User: What is the target, and where does the binder sit?

Model: It is LptC, annotated as a periplasmic protein of the lipopolysaccharide export ABC transporter, from the Terrabacteria group, and the sequence may cover just one domain. A 64-residue minibinder pairs with strands near its C-terminus and covers the neighboring hydrophobic side chains. Every structure and binding outcome here is computed, and none comes from measurement.

User: The target sequence is MGTIMGTPWRLILASGAAALAASSWGSPGRLAVVAGAVEPVPAPFVDIQGTRLTGADDAGRKQWELQAASVQIDRERNTLTLADVTGWLYRGGARQLQLHAPRATYQSQTGTVELAGGVTASAPDGRRIIAERVRWTGAHLTAAGGIVLTQPGMTVRADQMSGDVAFDWVTFEGHVAITFTPQ

The starting binder is EITLPPDKDFIRFLKDSKVIDDISEDEIDKMAKGGKLPMNQKQFKNNPEFKEKLKKYIEKKEKQ

Predicted complex (target, then binder):
């Protein structure tokens, strides 16, 4: 019964230190936490260092980064609230998009980041996006509130936009208008 | 400066130019009425044939 197993803080007895029970009669307690051993679970995670937050995928590759002038923690709601935010979205190790917003929130239970208060974003290829809010979970990104996407020779306006963080596929919705500027 | 709405003609032009998926006429009608416009941004940017087709499409619409 009992045993012995189960609680993460039981450490992980890990520590093979206990393992010196080198007895011929096999004692389980030395690596005790290990019995029904905690199976590694690949999961995205967020690292927080001061006013900087970094999200990564389960292989440890960076997916996004936020830097803020201040961070407030609301443990009851499992949220971080950030002010004066600069962010970056990554794909394949390379920055795909740089964002700026007066406010952001990170919800730790869902992994969702939301930028608000007027968001501007730019890509190295010259595309720029303006929206009131931008939100992403993993690789899926949505934006709302007077979308304006600008690239050389073309501007798209819409009420909402969704797509992936690399902007390979983008859907505009709501009063969509496309303006071309002669070059 | 020319602003084009996403009407059926424009959405069909995008389909024929392979900037969006190959969709049925019914789906084109739904997109035009619903105001949705999906785009493959790589094809939009990296397709020099599309830029020429777009120029001709705009010239045609200006004469109408």
């Amino acid at each position: 019964m009992g045993t012995i197993m189960g609680t993460p803080w039981r450490l992980i007895l890990a520590s093979g230190a206990a393992a010196l029970a080198a007895s011929s009669w096999g004692s389980p307690g030395r690596l005790a936490v290990v019995a029904g051993a905690v199976e590694p679970v690949p999961a995205p995670f967020v690292d927080i260092q001061g006013t900087r937050l970094t999200g990564a995928d389960d292989a440890g590759r960076k997916q996004w980064e936020l830097q803020a002038a201040s961070v407030q923690i609301d443990r009851e709601r499992n949220t971080l609230t950030l002010a004066d935010v600069t962010g970056w979205l990554y794909r394949g190790g390379a920055r795909q998009l740089q964002l700026h917003a007066p406010r952001a929130t990170y919800q730790s239970q869902t992994g969702t980041v939301e930028l608000a208060g007027g968001v501007t974003a730019s890509a190295p290829d010259g595309r720029r996006i303006i929206a009131e809010r931008v939100r992403w979970t993993g690789a899926h990104l949505t934006a709302a509130g007077g979308i304006v996407l600008t690239q050389p020779g073309m501007t798209v306006r819409a009420d909402q936009m969704s797509g992936d963080v690399a902007f390979d596929w983008v859907t505009f919705e709501g009063h969509v208008a496309i303006t071309f500027t002669p070059q | 400066e020319i602003t084009l709405p996403p009407d059926k003609d424009f959405i069909r032009f995008l389909k024929d130019s392979k900037v969006i998926d190959d969709i049925s006429e019914d789906e084109i009608d739904k997109m035009a009425k619903g105001g949705k416009l999906p785009m493959n941004q790589k094809q939009f940017k990296n397709n020099p044939e599309f830029k020429e087709k777009l120029k001709k499409y705009i010239e045609k619409k200006e004469k109408q």

The baseline is the best design so far. In round one, binder Q41 lies against target F167 and V170 and makes a backbone hydrogen bond with D168. Tell me if Q41N compromises predicted binding.

Model: No, predicted binding is intact. The shorter asparagine loses the packing but keeps the backbone bond, which may be what matters more. Q41 stays.

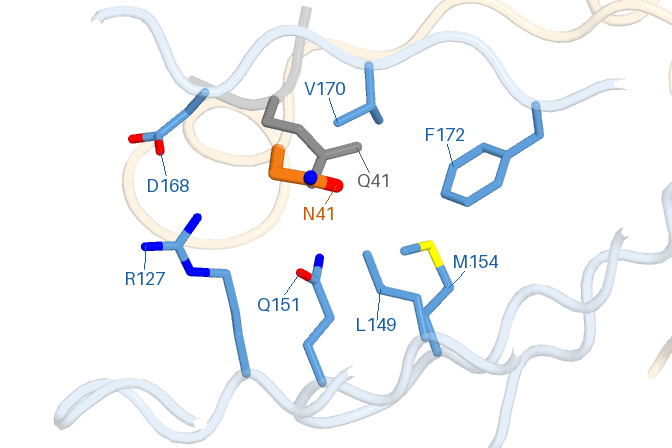
Q41N near target D168 and V170, with the old side chain gray, the new one orange and target residues blue. Only one of the repeated predictions is pictured each time, with dashes for its possible hydrogen bonds; some don't hold up in repeat predictions, and the text doesn't count them.

User: Binder N40 rests on target W169. Would N40S outcompete the baseline?

Model: Plausibly not; they look evenly matched in the prediction. Serine still touches W169 and hydrogen-bonds to the target's D168 backbone, while binder K42 loses its salt bridge to D168. These changes may cancel, and N40 stays.

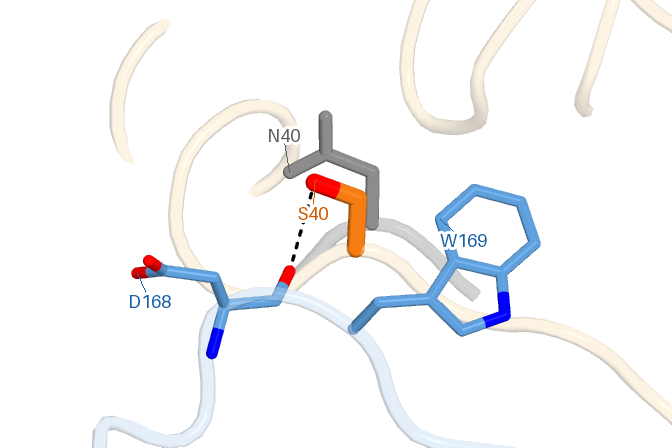
N40S beside target D168 and W169.

User: Binder I2 pairs its backbone with target F180. What is the expected binding outcome of I2V?

Model: Probably unchanged binding. Valine keeps that hydrogen bond, and both β-branched residues suit a strand. The baseline stands.

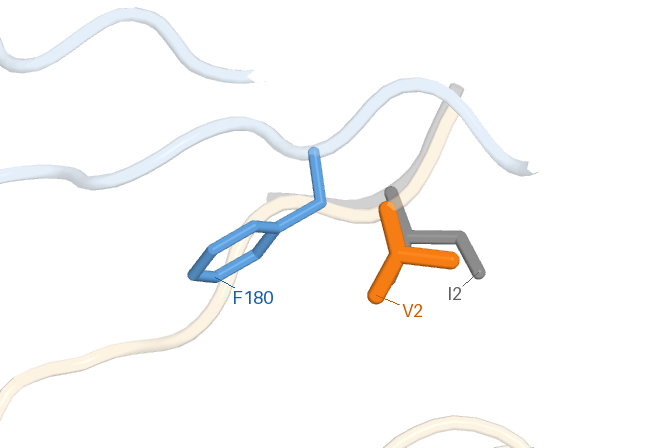
I2V beside target F180.

User: Back at binder N40, against target W169, is N40L an upgrade?

Model: No, it's a predicted downgrade, so it is dropped. No reliable pose emerges to explain why. Since serine is tolerated, this position may prefer a small polar side chain to a bulkier hydrophobic one.

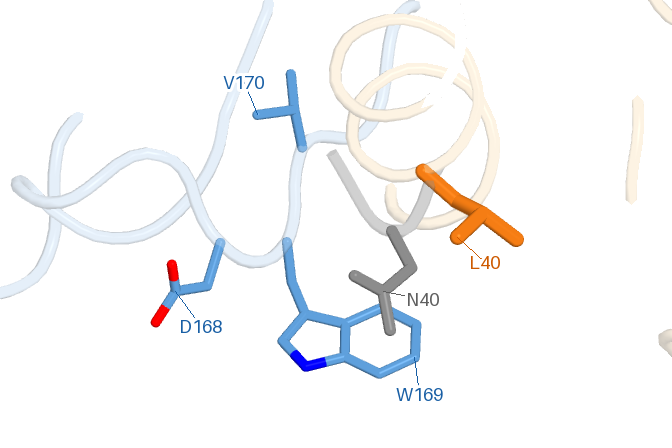
N40L overlaid on the earlier pose, with target D168, W169 and V170.

User: Binder M39 touches target F172 and pairs its backbone with V170. How does M39L change affinity?

Model: It probably leaves predicted affinity unchanged, though the variant's placement is too uncertain to show whether leucine takes over methionine's contacts. M39 stays.

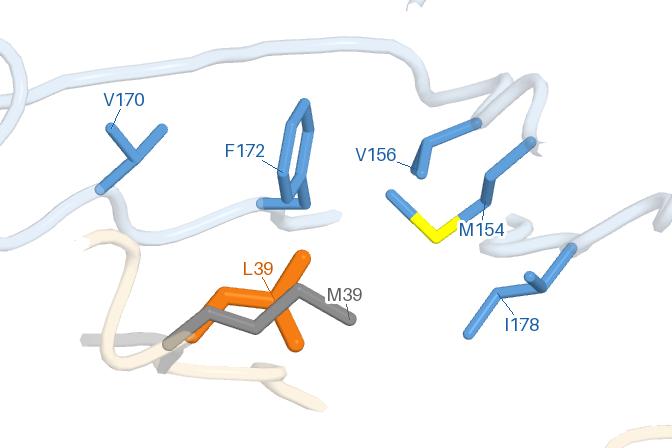
M39L among target M154, V156, V170, F172 and I178.

User: Binder M31, in the second helix, has no consistent contact with the target. Tell me if M31L compromises binding.

Model: It doesn't; it is predicted to strengthen it greatly. Leucine makes no consistent contact either, but binder L37 now packs against target V156 and F172, while binder G35 loses its backbone bond to G174 and Q41 its contact with V170. The effect looks indirect: leucine, less flexible than methionine, may settle the binder's fold. M31L joins the baseline.

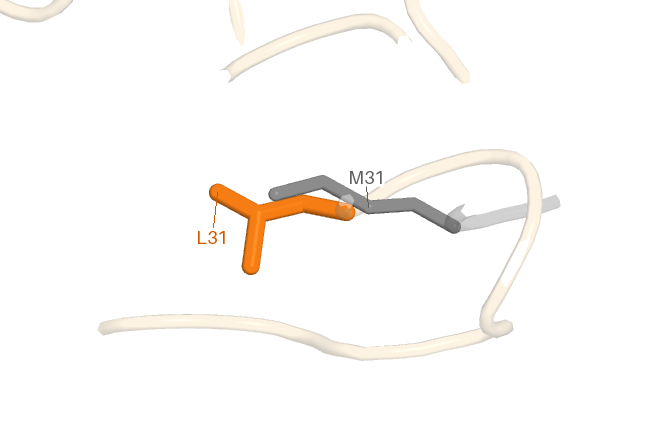
M31L, with no target residue near enough to draw.

User: Binder P5, in a loop after the first strand, only grazes target V176 and I178. Would P5I outcompete this baseline?

Model: Plausibly not; the predictions are about level. Isoleucine just brushes V176. The binder regains its G35 bond and Q41 packing but loses L37's contact with target V156, perhaps an even trade. P5 stays.

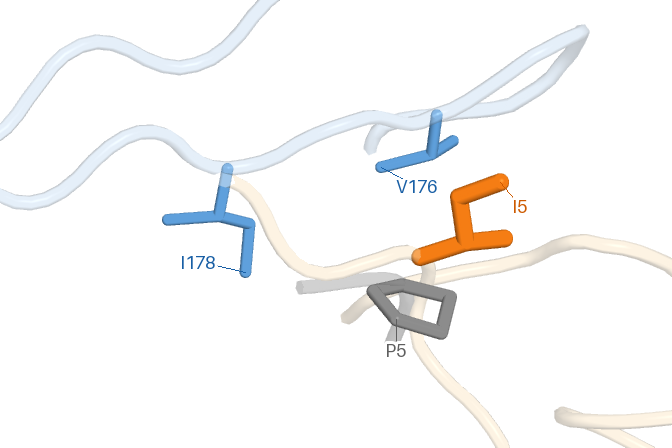
P5I near target V176 and I178.

User: Binder L37 sits among target V156, F172, V176 and I178, and its backbone bonds to F172. What is the expected outcome of L37K?

Model: Probably much diminished binding, and the model finds no dependable pose. The likely cause is that lysine brings a charge into a hydrophobic patch with nothing to neutralize it. L37 stays.

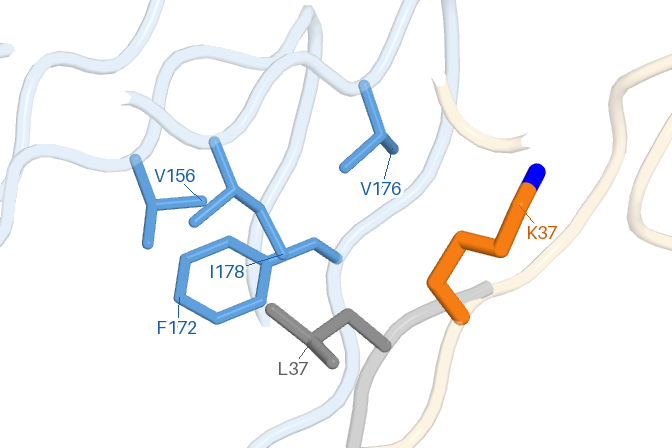
L37K among target V156, F172, V176 and I178.

User: In the current baseline, binder K45 in the third helix lies near target R91, another positive residue. Is K45F an upgrade?

Model: Yes, it's a predicted upgrade. Phenylalanine nestles against target R127, L149, Q151, M154, V156 and F172, although binder L37 gives up packing on the last two. Removing a like charge and covering a largely hydrophobic pocket probably both help. The baseline becomes M31L+K45F.

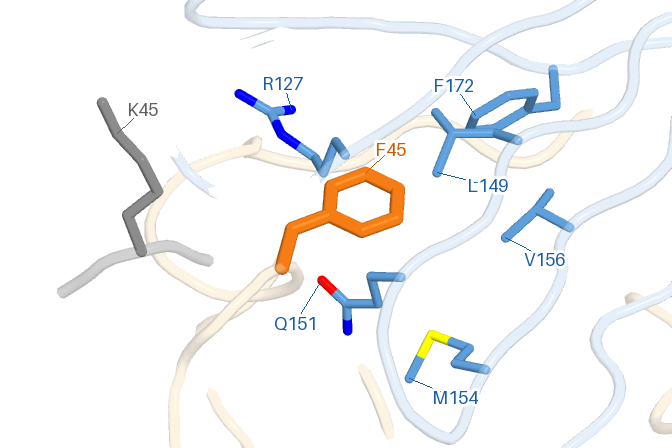
K45F among target R127, L149, Q151, M154, V156 and F172, with the old binder overlaid on the new pose.

User: With binder F45 in that pocket, how does F45Y change affinity?

Model: It probably lowers predicted affinity sharply. Tyrosine touches only the polar R127 and Q151, and binder N46 loses a hydrogen bond to target D125. The added hydroxyl seems to keep the ring from the hydrophobic residues, where it would be costly to bury. F45 stays.

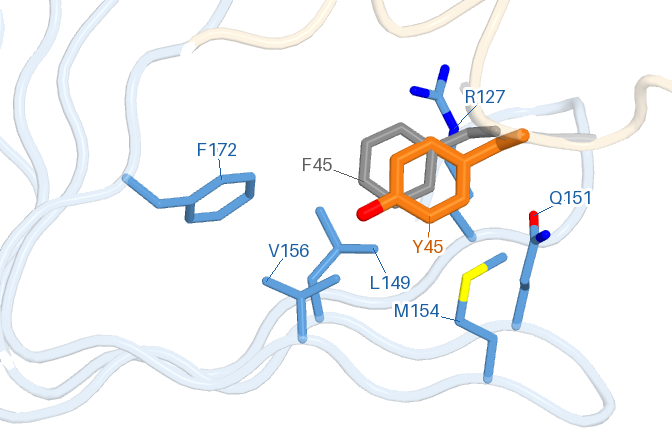
F45Y with target R127, L149, Q151, M154, V156 and F172.

User: Binder K51, in the fourth helix, makes only glancing contact with target Q183. Tell me if K51Y compromises binding.

Model: Yes, predicted binding is compromised. Tyrosine packs against target F180 and hydrogen-bonds to the Q183 backbone, while binder I20 loses touch with target W169. The new contacts don't account for the decline, and K51 stays.

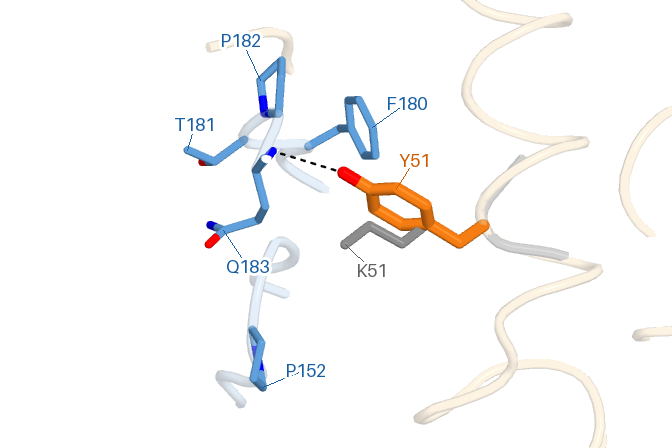
K51Y near target F180 and Q183.

User: Binder E1 leans on target T179. Would E1W outcompete the baseline?

Model: No, it is predicted to lose. Tryptophan touches both T179 and T181, but a large ring at the chain's end may remain too exposed to repay the loss of a charged residue. E1 stays.

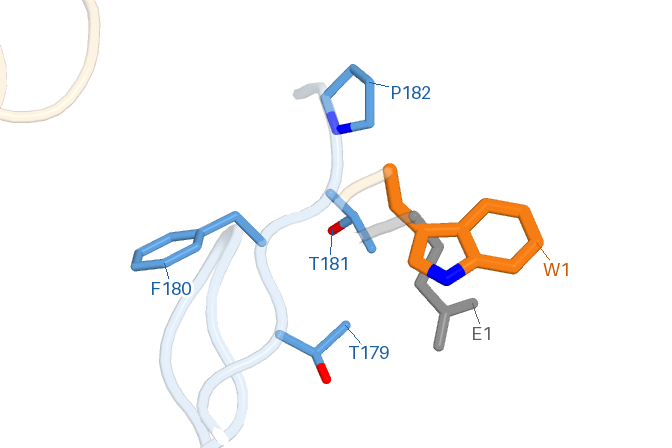
E1W beside target T179 and T181.

User: Returning to binder K51, at the fringe by target Q183, what is the expected outcome of K51T?

Model: Probably unchanged binding. Threonine has no lasting target contact, and the binder loses some packing elsewhere, including I20 on W169. Lysine seems dispensable here, so tyrosine's cost may come from its ring. The baseline stands.

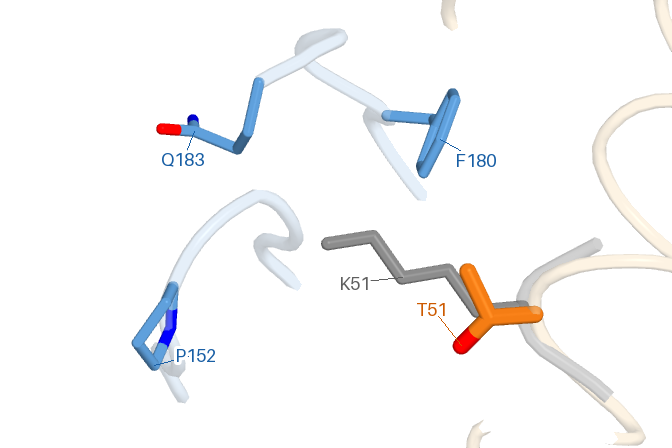
K51T near target P152, F180 and Q183.

User: Binder P5 still only skims target V176. Is P5I an upgrade over the M31L+K45F baseline?

Model: Yes, it's a large predicted upgrade. Isoleucine now packs against target A177, while binder T3 leaves A177 and both L37 and F44 leave I178. A β-branched residue may suit this spot beside the paired strand, but the contacts hardly explain so large a gain. The same substitution is neutral without K45F, so its value appears to depend on that background. P5I is carried forward.

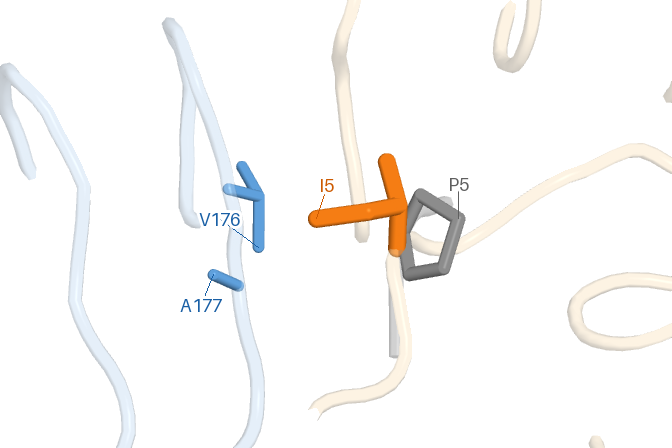
P5I beside target V176 and A177.

User: Binder I20, in a loop, lies against target W169. How does I20M change affinity?

Model: It probably leaves predicted affinity where it is. Methionine doesn't hold the W169 contact, while binder P38 gains one with target T171. Packing from position 20 looks optional, and I20 stays.

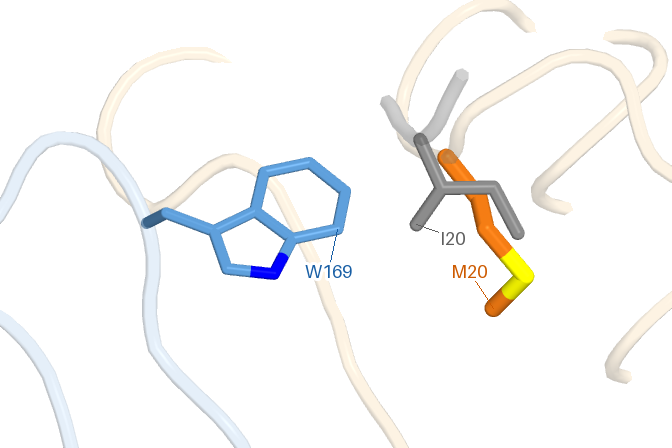
I20M near target W169.

User: Binder G35, just before the second strand, makes a backbone hydrogen bond with target G174. Tell me if G35E compromises binding.

Model: Yes, predicted binding suffers. Glutamate keeps that bond and adds one to the target's H175 backbone, but binder I5 comes off A177. This loop may need a backbone shape that glycine adopts more easily. G35 stays.

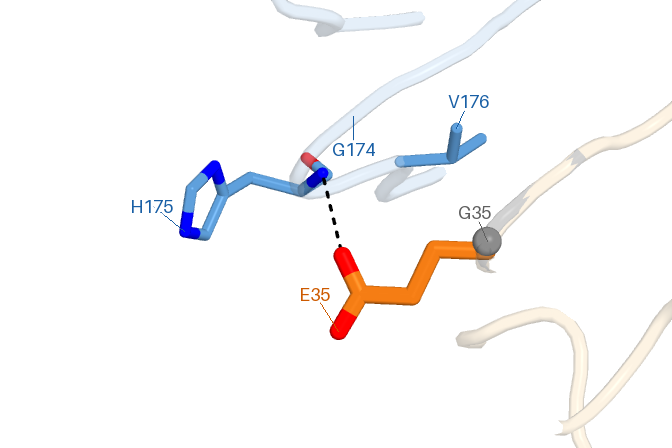
G35E beside target G174, H175 and V176.

User: Binder G34, at the end of the second helix, hardly reaches target E173. Would G34H outcompete the baseline?

Model: Plausibly not; the two are predicted to bind about equally. Histidine also only grazes E173, so it seems to add little. G34 stays.

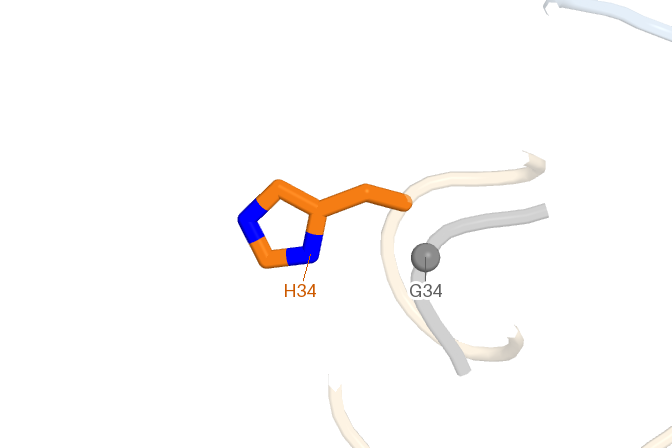
G34H, with no target residue close enough to appear.

User: Which design comes out best?

Model: P5I+M31L+K45F, which has a confidently modelled interface and is predicted to bind far better than the starting binder.

Its sequence is EITLIPDKDFIRFLKDSKVIDDISEDEIDKLAKGGKLPMNQKQFFNNPEFKEKLKKYIEKKEKQ

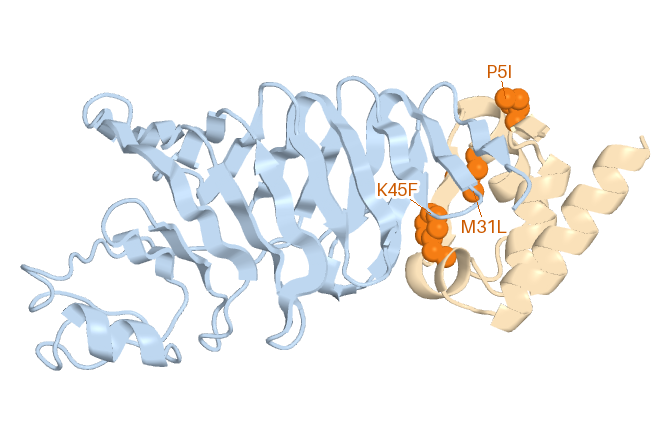
The final complex, with the target pale blue, the binder pale orange and the substituted side chains as orange spheres.

User: What does this target want from a binder?

Model: The predictions favor backbone pairing along two stretches. Binder I2 and L4 bond to target F180 and I178, while binder G35, L37, M39 and Q41 bond to target G174, F172, V170 and D168.

Hydrophobic side chains complete the interface: leucine at binder 37 near target V176, phenylalanine at 45 against L149, M154 and V156, and, with that phenylalanine present, isoleucine at 5 against A177. Leucine is preferred at 31, apparently indirectly, along with glycine at 35 and a small polar residue at 40. Binder positions 2, 20, 34 and 41 tolerate the substitutions tried.

The predictions argue against a positive charge at binder 37, tyrosine or lysine at 45, leucine at 40, glutamate at 35, and large aromatic rings at the peripheral positions 1 and 51, where extra contacts come with weaker predicted binding.